Scientist: The target is the sulfurtransferase-like selenium metabolism protein YedF: MQRNTLIQITKNGMGTGSEELGLQLITNYFKLLDADGRTPKIIVFYNAGVKLICENSPALEALQNLSKKGVQLLACKTCLDYFSLADKIKVGTVGSMPDIITLQADADKVINL

The starting minibinder is: SESERRNEQARKHVEFRYQLMAERANREQRREIRRLYREVRREARRLERRGPGNEREVKRAYKRFFRRLYRVVSPRDKWVVEGAIENV

Computed backbone of the complex, before any changes:
């Protein structure tokens, strides 16, 4: 994976359709990404995607492992506030839309899931 | 502890913005940004060693760092720093 790759997660899952399947898919994606070692520079979470870095997310272990390998994790502040999750973050840091726009502009590659 | 978690979150917030602004800075800006960051990290570690109940003082130090950073960064990047001040 290119060094400055940004992965953006726009929902609590992967793809449109079944919520349960989508959550399973994104969880497995992070697990396999960690196991494979082809990691992005940063993963950005907004809208319902911010739930993935919070309490009770099935993806927490995989995301924590990615973070330990130096993958940055950034969640949208406005989105966290909307879902009342600001105090529930377990991994990563908080950002705003200017952060996200700047990161997208600087990235060599953007992957939207 | 809750105190340690809040200080860790603030530290990660500041470190992330420091790195982003330093990456986008020219040589002169980067030298000043790194100096400001080293100063605030030393101050924050000193405050954290005082024990629980220091979160407000740590946050205040980080806000001061961001206000100084705001003056150093390029005009197009100031909105990133402004957002960071509000979110400390």
């Amino acid at each position: 994976m290119q060094r400055n790759t940004l992965i953006q997660i726009t929902k609590n899952g992967m793809g449109t359709g079944s919520e349960e399947l989508g959550l399973q898919l994104i969880t497995n994606y992070f697990k396999l990404l960690d196991a494979d070692g082809r990691t992005p520079k940063i993963i950005v979470f907004y809208n319902a995607g911010v739930k993935l870095i919070c309490e009770n997310s099935p993806a927490l272990e995989a995301l924590q492992n990615l973070s330990k390998k130096g993958v940055q994790l950034l969640a949208c502040k406005t989105c966290l506030d909307y879902f009342s999750l600001a105090d529930k973050i377990k991994v990563g840091t908080v950002g705003s839309m200017p952060d996200i726009i700047t990161l997208q502009a600087d990235a060599d590659k953007v992957i939207n899931l | 502890s809750e105190s340690e978690r809040r200080n860790e979150q603030a530290r990660k917030h500041v470190e992330f913005r420091y790195q982003l602004m330093a990456e986008r800075a020219n040589r002169e800006q980067r030298r000043e940004i790194r100096r400001l960051y080293r100063e605030v990290r030393r101050e924050a570690r000193r405050l954290e060693r005082r024990g629980p109940g220091n979160e407000r003082e740590v946050k205040r130090a980080y806000k001061r760092f961001f206000r100084r950073l705001y003056r150093v960064v390029s005009p197009r990047d100031k909105w990133v720093v402004e957002g960071a001040i509000e979110n400390v």

Colleague: All structures and binding outcomes here are computer predictions, not measurements.

Scientist: The binder's W79, in helix 4, rests against target P98 and I101. Does W79F give better predicted affinity than the starting design has?

Colleague: No, poorer predicted affinity, so the start remains the running best. The variant cannot be placed reliably on the target. The smaller ring probably covers that hydrophobic patch less well.

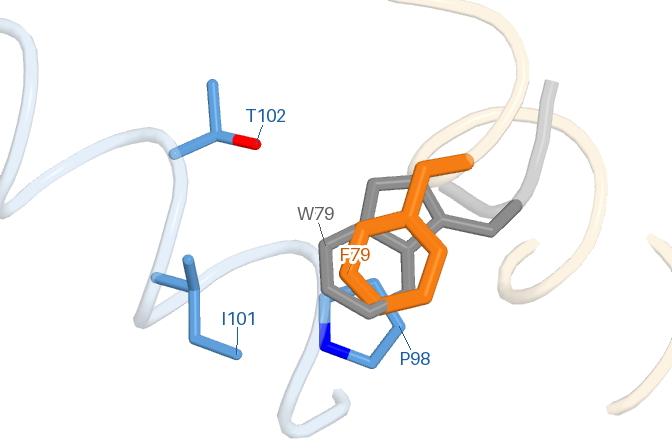
W79F beside target P98, I101 and T102, with the old side chain gray, the new one orange and target residues blue. Only one of the repeated predictions is pictured each time, with dashes for its possible hydrogen bonds; the text counts only contacts that most of the models share.

Scientist: K12, in the binder's helix 1, grazes target G92 and T93. Would K12L make a better or a worse binder?

Colleague: Neither; predicted binding stays comparable, and K12 is kept. Leucine brushes the same residues, apparently too lightly for its hydrophobicity to matter.

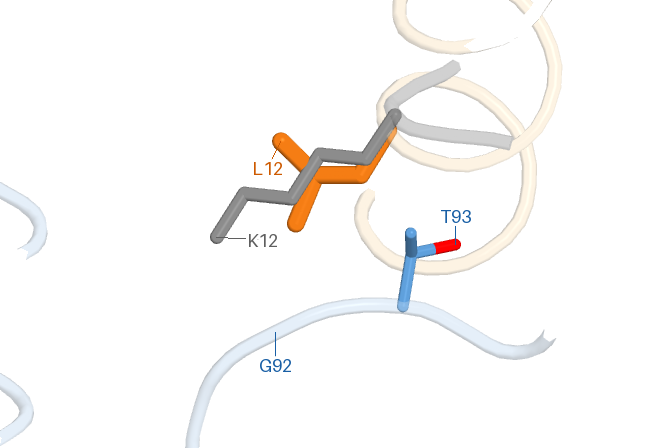
K12L with target G92 and T93.

Scientist: Binder E15, in helix 1, has no stable partner, while N87, in helix 4, leans on target K77. Would I regret ordering E15Q with N87M?

Colleague: No, predicted binding improves, and this becomes the running best. Q15 also lacks a partner, but M87 reaches target K77, G95 and S96. Methionine's long, flexible side chain plausibly fits that surface better, though this variant cannot separate the edits.

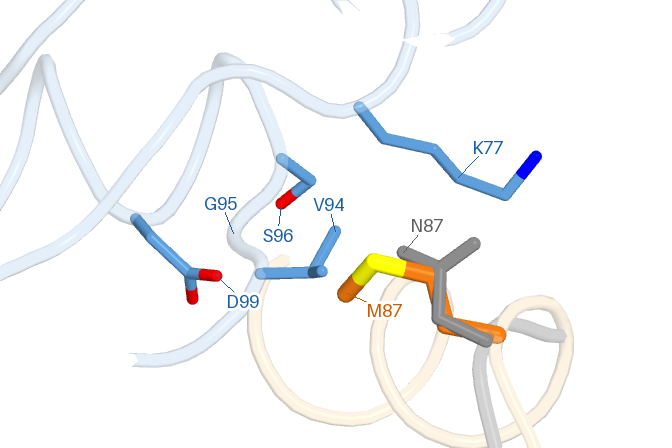
N87M with target K77, V94, G95, S96 and D99.

Scientist: In binder helix 1, R5 makes no lasting contact, while F16 nestles among target I42, Q72, L74, T93 and L103. Rate R5H with F16D as positive, negative or null for affinity.

Colleague: Strongly negative, by prediction, and no credible complex emerges. Putting a charge into a largely hydrophobic site is the likely cause, although R5H may contribute.

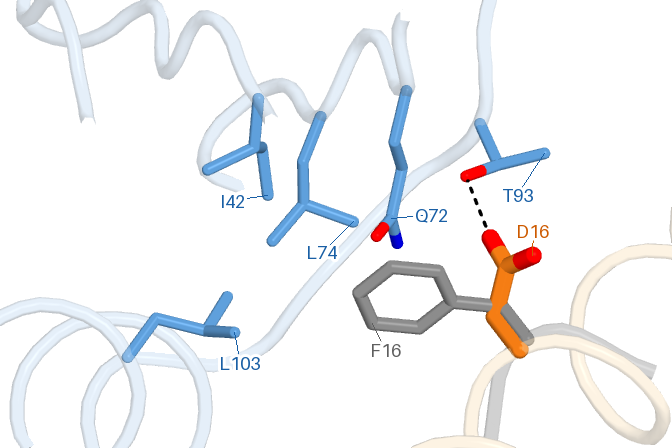
F16D with target I42, Q72, L74, T93 and L103.

Scientist: In the running best, W79 still lies against target P98 and I101. Does W79F give better affinity in this background?

Colleague: No, poorer affinity is predicted. The binder's F79 keeps target P98 but loses I101, suggesting that it takes tryptophan's larger ring system to span both.

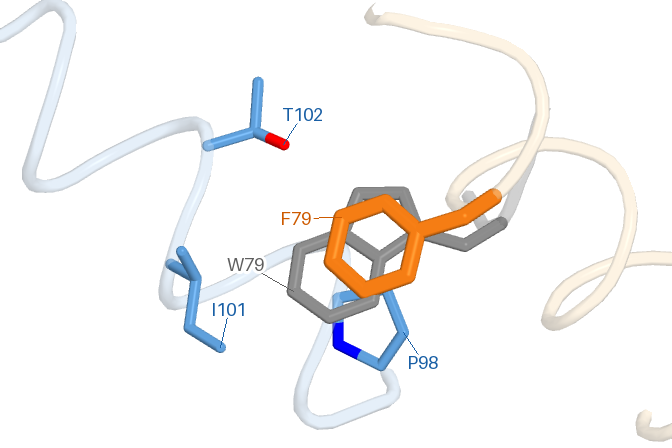
W79F with target P98, I101 and T102.

Scientist: Binder Q9, in helix 1, only skims target I89. Is Q9I a better or a worse binder?

Colleague: Neither; it is computed to be comparable, so Q9 stays. Isoleucine finds no consistent contact, so there is probably little for it to bury.

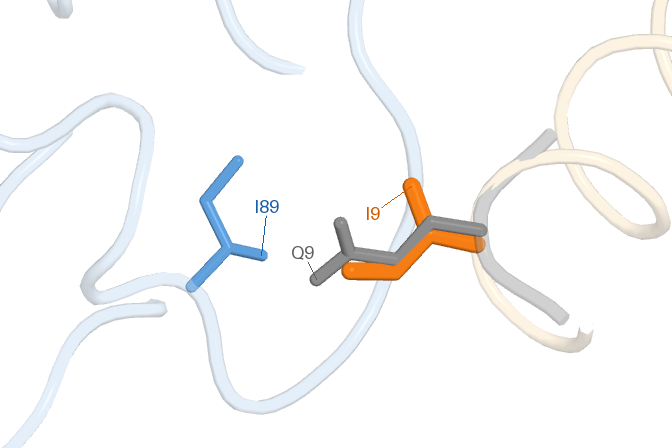
Q9I with target I89.

Scientist: Binder G83, in helix 4, has no regular contact with the target. Is G83A an edit I'd regret?

Colleague: No, it improves predicted binding and joins the running best. The new methyl group lightly meets target S96 and P98. It may fill a small gap, and alanine may also steady the helix, since it favors that shape more than glycine does.

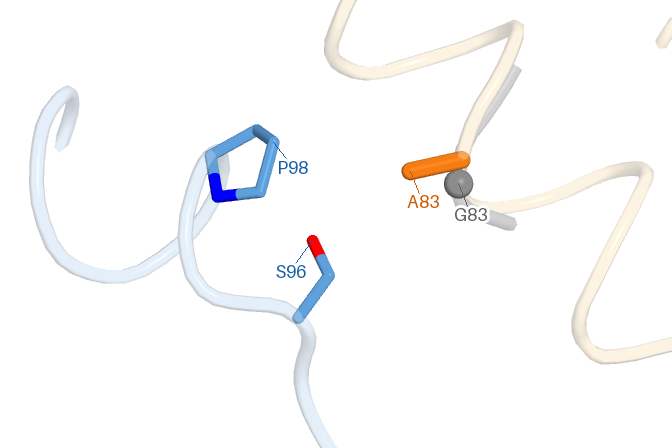
G83A with target S96 and P98.

Scientist: The binder's M87 now lies along target K77, V94, G95 and S96. Is M87D positive, negative or null for affinity?

Colleague: Negative, the predictions say. Aspartate retains only target K77. Its charge is opposite to lysine's, but no salt bridge appears, and it seems too short to cover the rest.

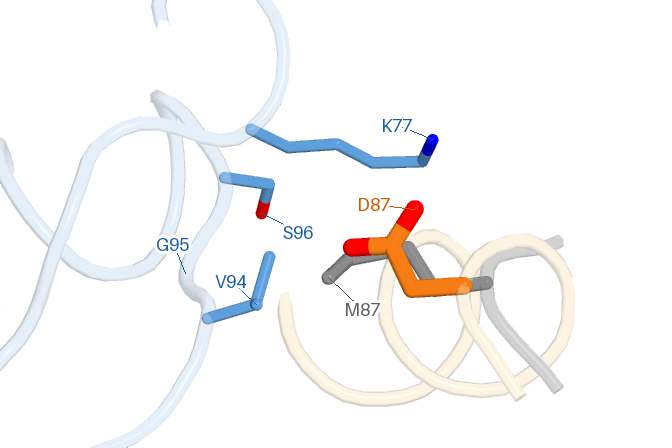
M87D with target K77, V94, G95 and S96.

Scientist: Does M87N, restoring asparagine where methionine meets those same target residues, give better affinity than the running best has?

Colleague: No, poorer modelled affinity. Again only target K77 stays in contact. A neutral residue also falls short, which points to lost reach and packing. Since the binder keeps Q15, this also shows that methionine contributes in its own right.

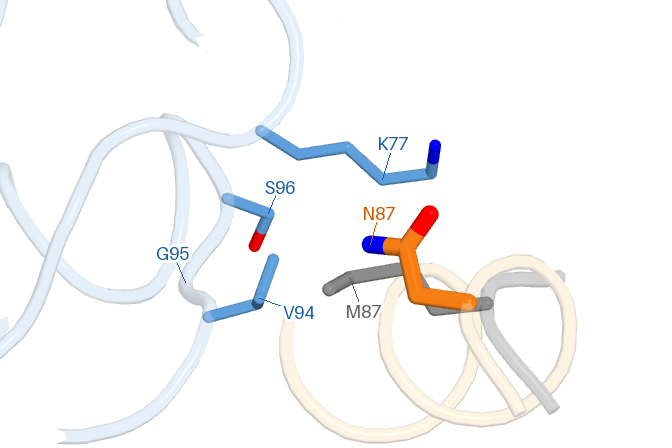
M87N with target K77, V94, G95 and S96.

Scientist: Binder R24, in helix 1, presses against target T102 and forms a salt bridge with D106. Does R24E make a better or a worse binder?

Colleague: A much worse one, by prediction, with no dependable bound arrangement. Glutamate probably turns the attraction to target D106 into repulsion.

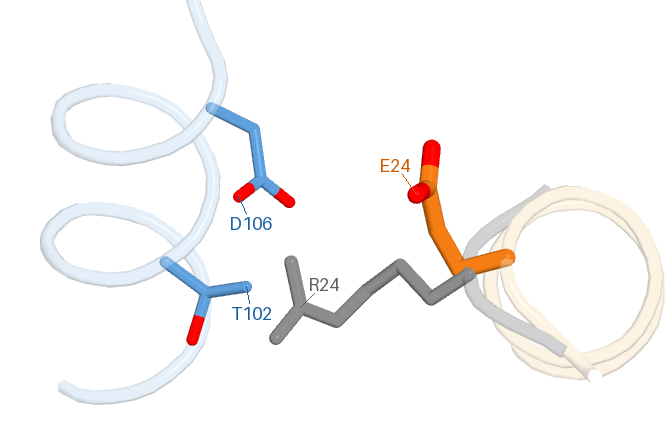
R24E with target T102 and D106.

Scientist: Next door, binder E23 makes a salt bridge with target K41. Would I regret ordering E23F?

Colleague: Probably; predicted binding gets worse. Phenylalanine makes no persistent contact, so the edit seems to give up a charge pair for nothing in return.

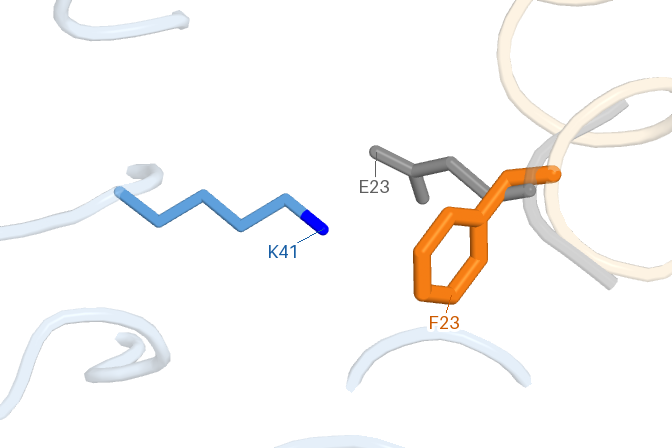
E23F with target K41.

Scientist: Binder R17, in helix 1, hydrogen-bonds to the backbone of target V94 and forms a salt bridge with D99. How do you rate R17T for affinity?

Colleague: Positive in the predictions, making it the running best. T17 itself has no settled contact. Elsewhere, binder K12 now meets target T93, binder F16 trades target T93 for D99, and binder A83 sits more firmly against target P98. A smaller side chain may let the helices settle differently, but the contacts don't clearly explain why that outweighs the lost polar bonds.

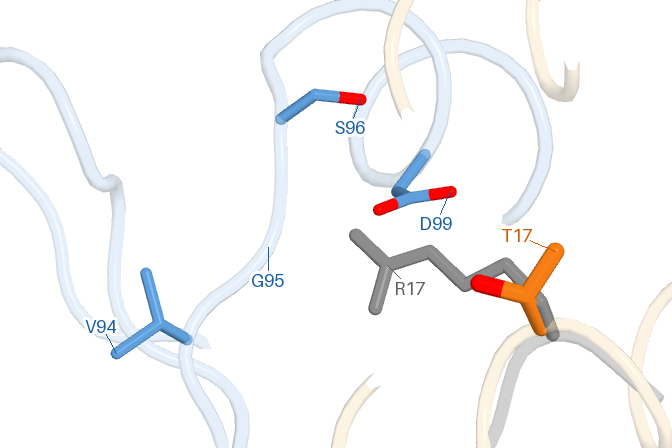
R17T with target V94, G95, S96 and D99.

Scientist: Binder F16 now sits among target I42, L74, D99 and L103. Does F16A give better affinity than the running best has?

Colleague: No, far poorer predicted affinity, and the binder's placement becomes uncertain. Alanine likely leaves the hydrophobic site unfilled, so losing the ring is costly even without adding a charge.

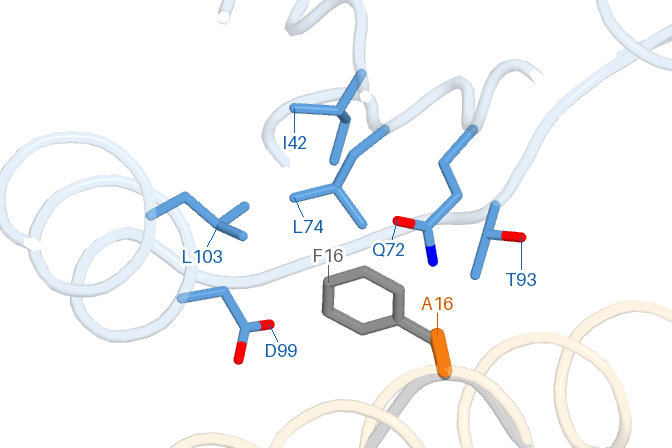
F16A laid onto the earlier design's pose, with target I42, Q72, L74, T93, D99 and L103.

Scientist: Binder E23 still pairs with target K41, and binder R24 with target T102 and D106. Do E23K and R24F together make a better or a worse binder?

Colleague: A far worse one is predicted. The binder's K23 gains a salt bridge to target D106 but sits near the like charge of K41. Binder F24 touches target T102 and D106 with no charge to offer. Repulsion and loss of the original bridges probably both matter, but the edits' shares are unknown.

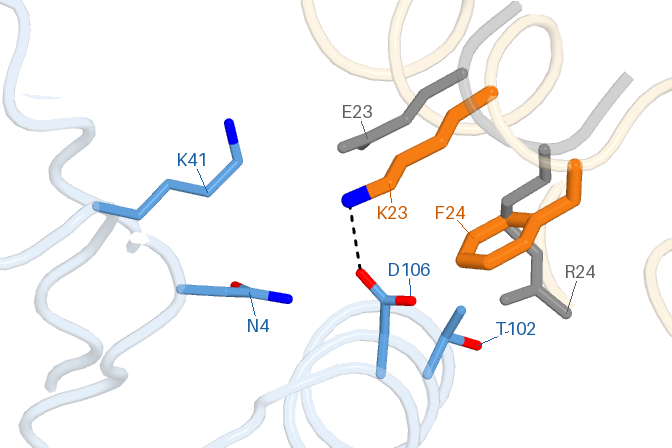
E23K and R24F with target N4, K41, T102 and D106.

Scientist: Binder L20, in helix 1, lightly brushes target D99, T102 and L103, while binder M87 covers target K77, V94, G95 and S96. Would I regret L20D with M87K?

Colleague: Probably; computed binding gets much worse, with no convincing way to dock. Aspartate might repel target D99, and lysine might repel target K77. Either edit or both could be responsible.

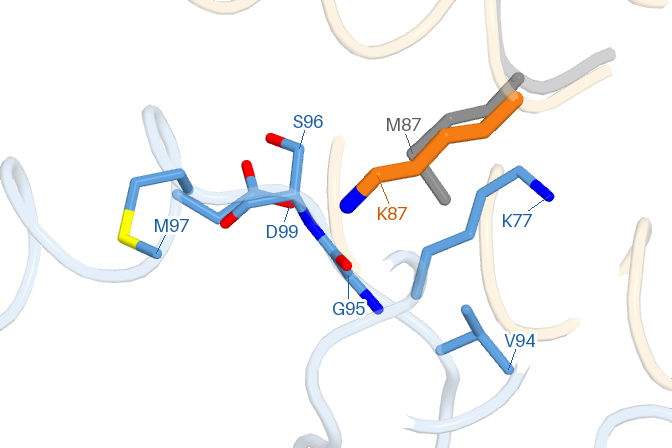
M87K laid onto the earlier design's pose, with target K77, V94, G95, S96, M97 and D99.

Scientist: With T17 in the binder, M87 still spans target K77 and V94 through S96. Rate M87N for affinity here.

Colleague: Negative, as modelled. Asparagine holds only target K77. Binder H13 gains a backbone hydrogen bond with target T93, and binder F16 touches T93 again, but these apparently don't make up for methionine's packing.

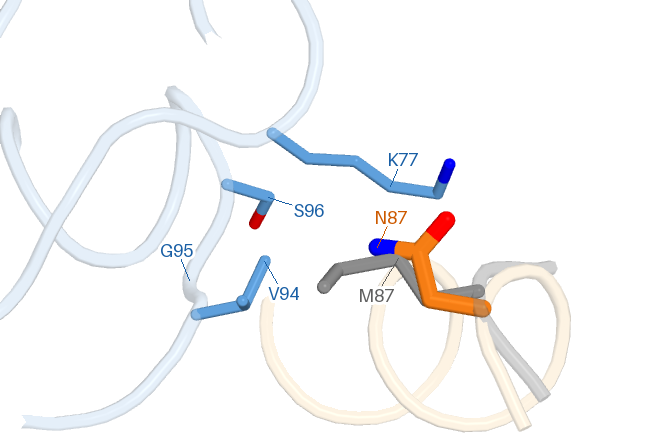
M87N with target K77, V94, G95 and S96.

Scientist: Binder E2, early in helix 1, lies near the like-charged target D87, and binder F16 contacts target I42, L74, D99 and L103. Does E2K with F16Y give better affinity?

Colleague: No, far poorer affinity is expected. Binder K2 only grazes target D87, while binder Y16 meets target L74, T93 and D99, losing I42 and L103. Binder R5 gains a salt bridge to target E55 and a hydrogen bond to the backbone of target D87. Tyrosine's hydroxyl may suit the hydrophobic site poorly, though an effect of E2K can't be excluded.

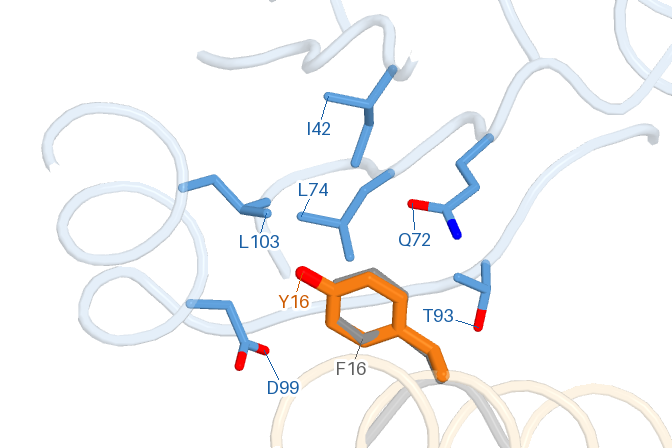
F16Y with target I42, Q72, L74, T93, D99 and L103.

Scientist: Which design is best overall?

Colleague: The one carrying E15Q, R17T, G83A and N87M. It is predicted to bind far better than the start, with a confidently modelled interface.

Its sequence is: SESERRNEQARKHVQFTYQLMAERANREQRREIRRLYREVRREARRLERRGPGNEREVKRAYKRFFRRLYRVVSPRDKWVVEAAIEMV

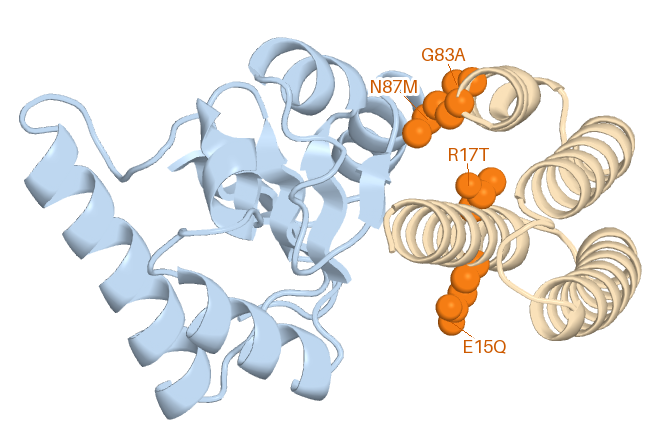
The final complex, with the target pale blue, the binder pale orange and side chains that differ from the start as orange spheres.

Scientist: What does this target want from a binder?

Colleague: On binder helix 1, the predictions favor phenylalanine at 16 against target I42, L74 and L103, an acid at 23 facing target K41, and arginine at 24 facing target D106. They prefer threonine to arginine at binder position 17, despite arginine's polar bonds.

On binder helix 4, they favor nonpolar side chains of suitable size: tryptophan at 79 across target P98 and I101, alanine at 83 joining binder V80 against target P98, and methionine at 87 reaching from target K77 to V94, G95 and S96.

They argue against shrinking the binder's F16 or W79, putting short polar residues at 87, or breaking the salt bridges at 23 and 24. More polar side chains at 16 also look risky, though that evidence comes from paired edits. Extra hydrophobicity at the lightly touching positions 9 and 12 brings no predicted gain.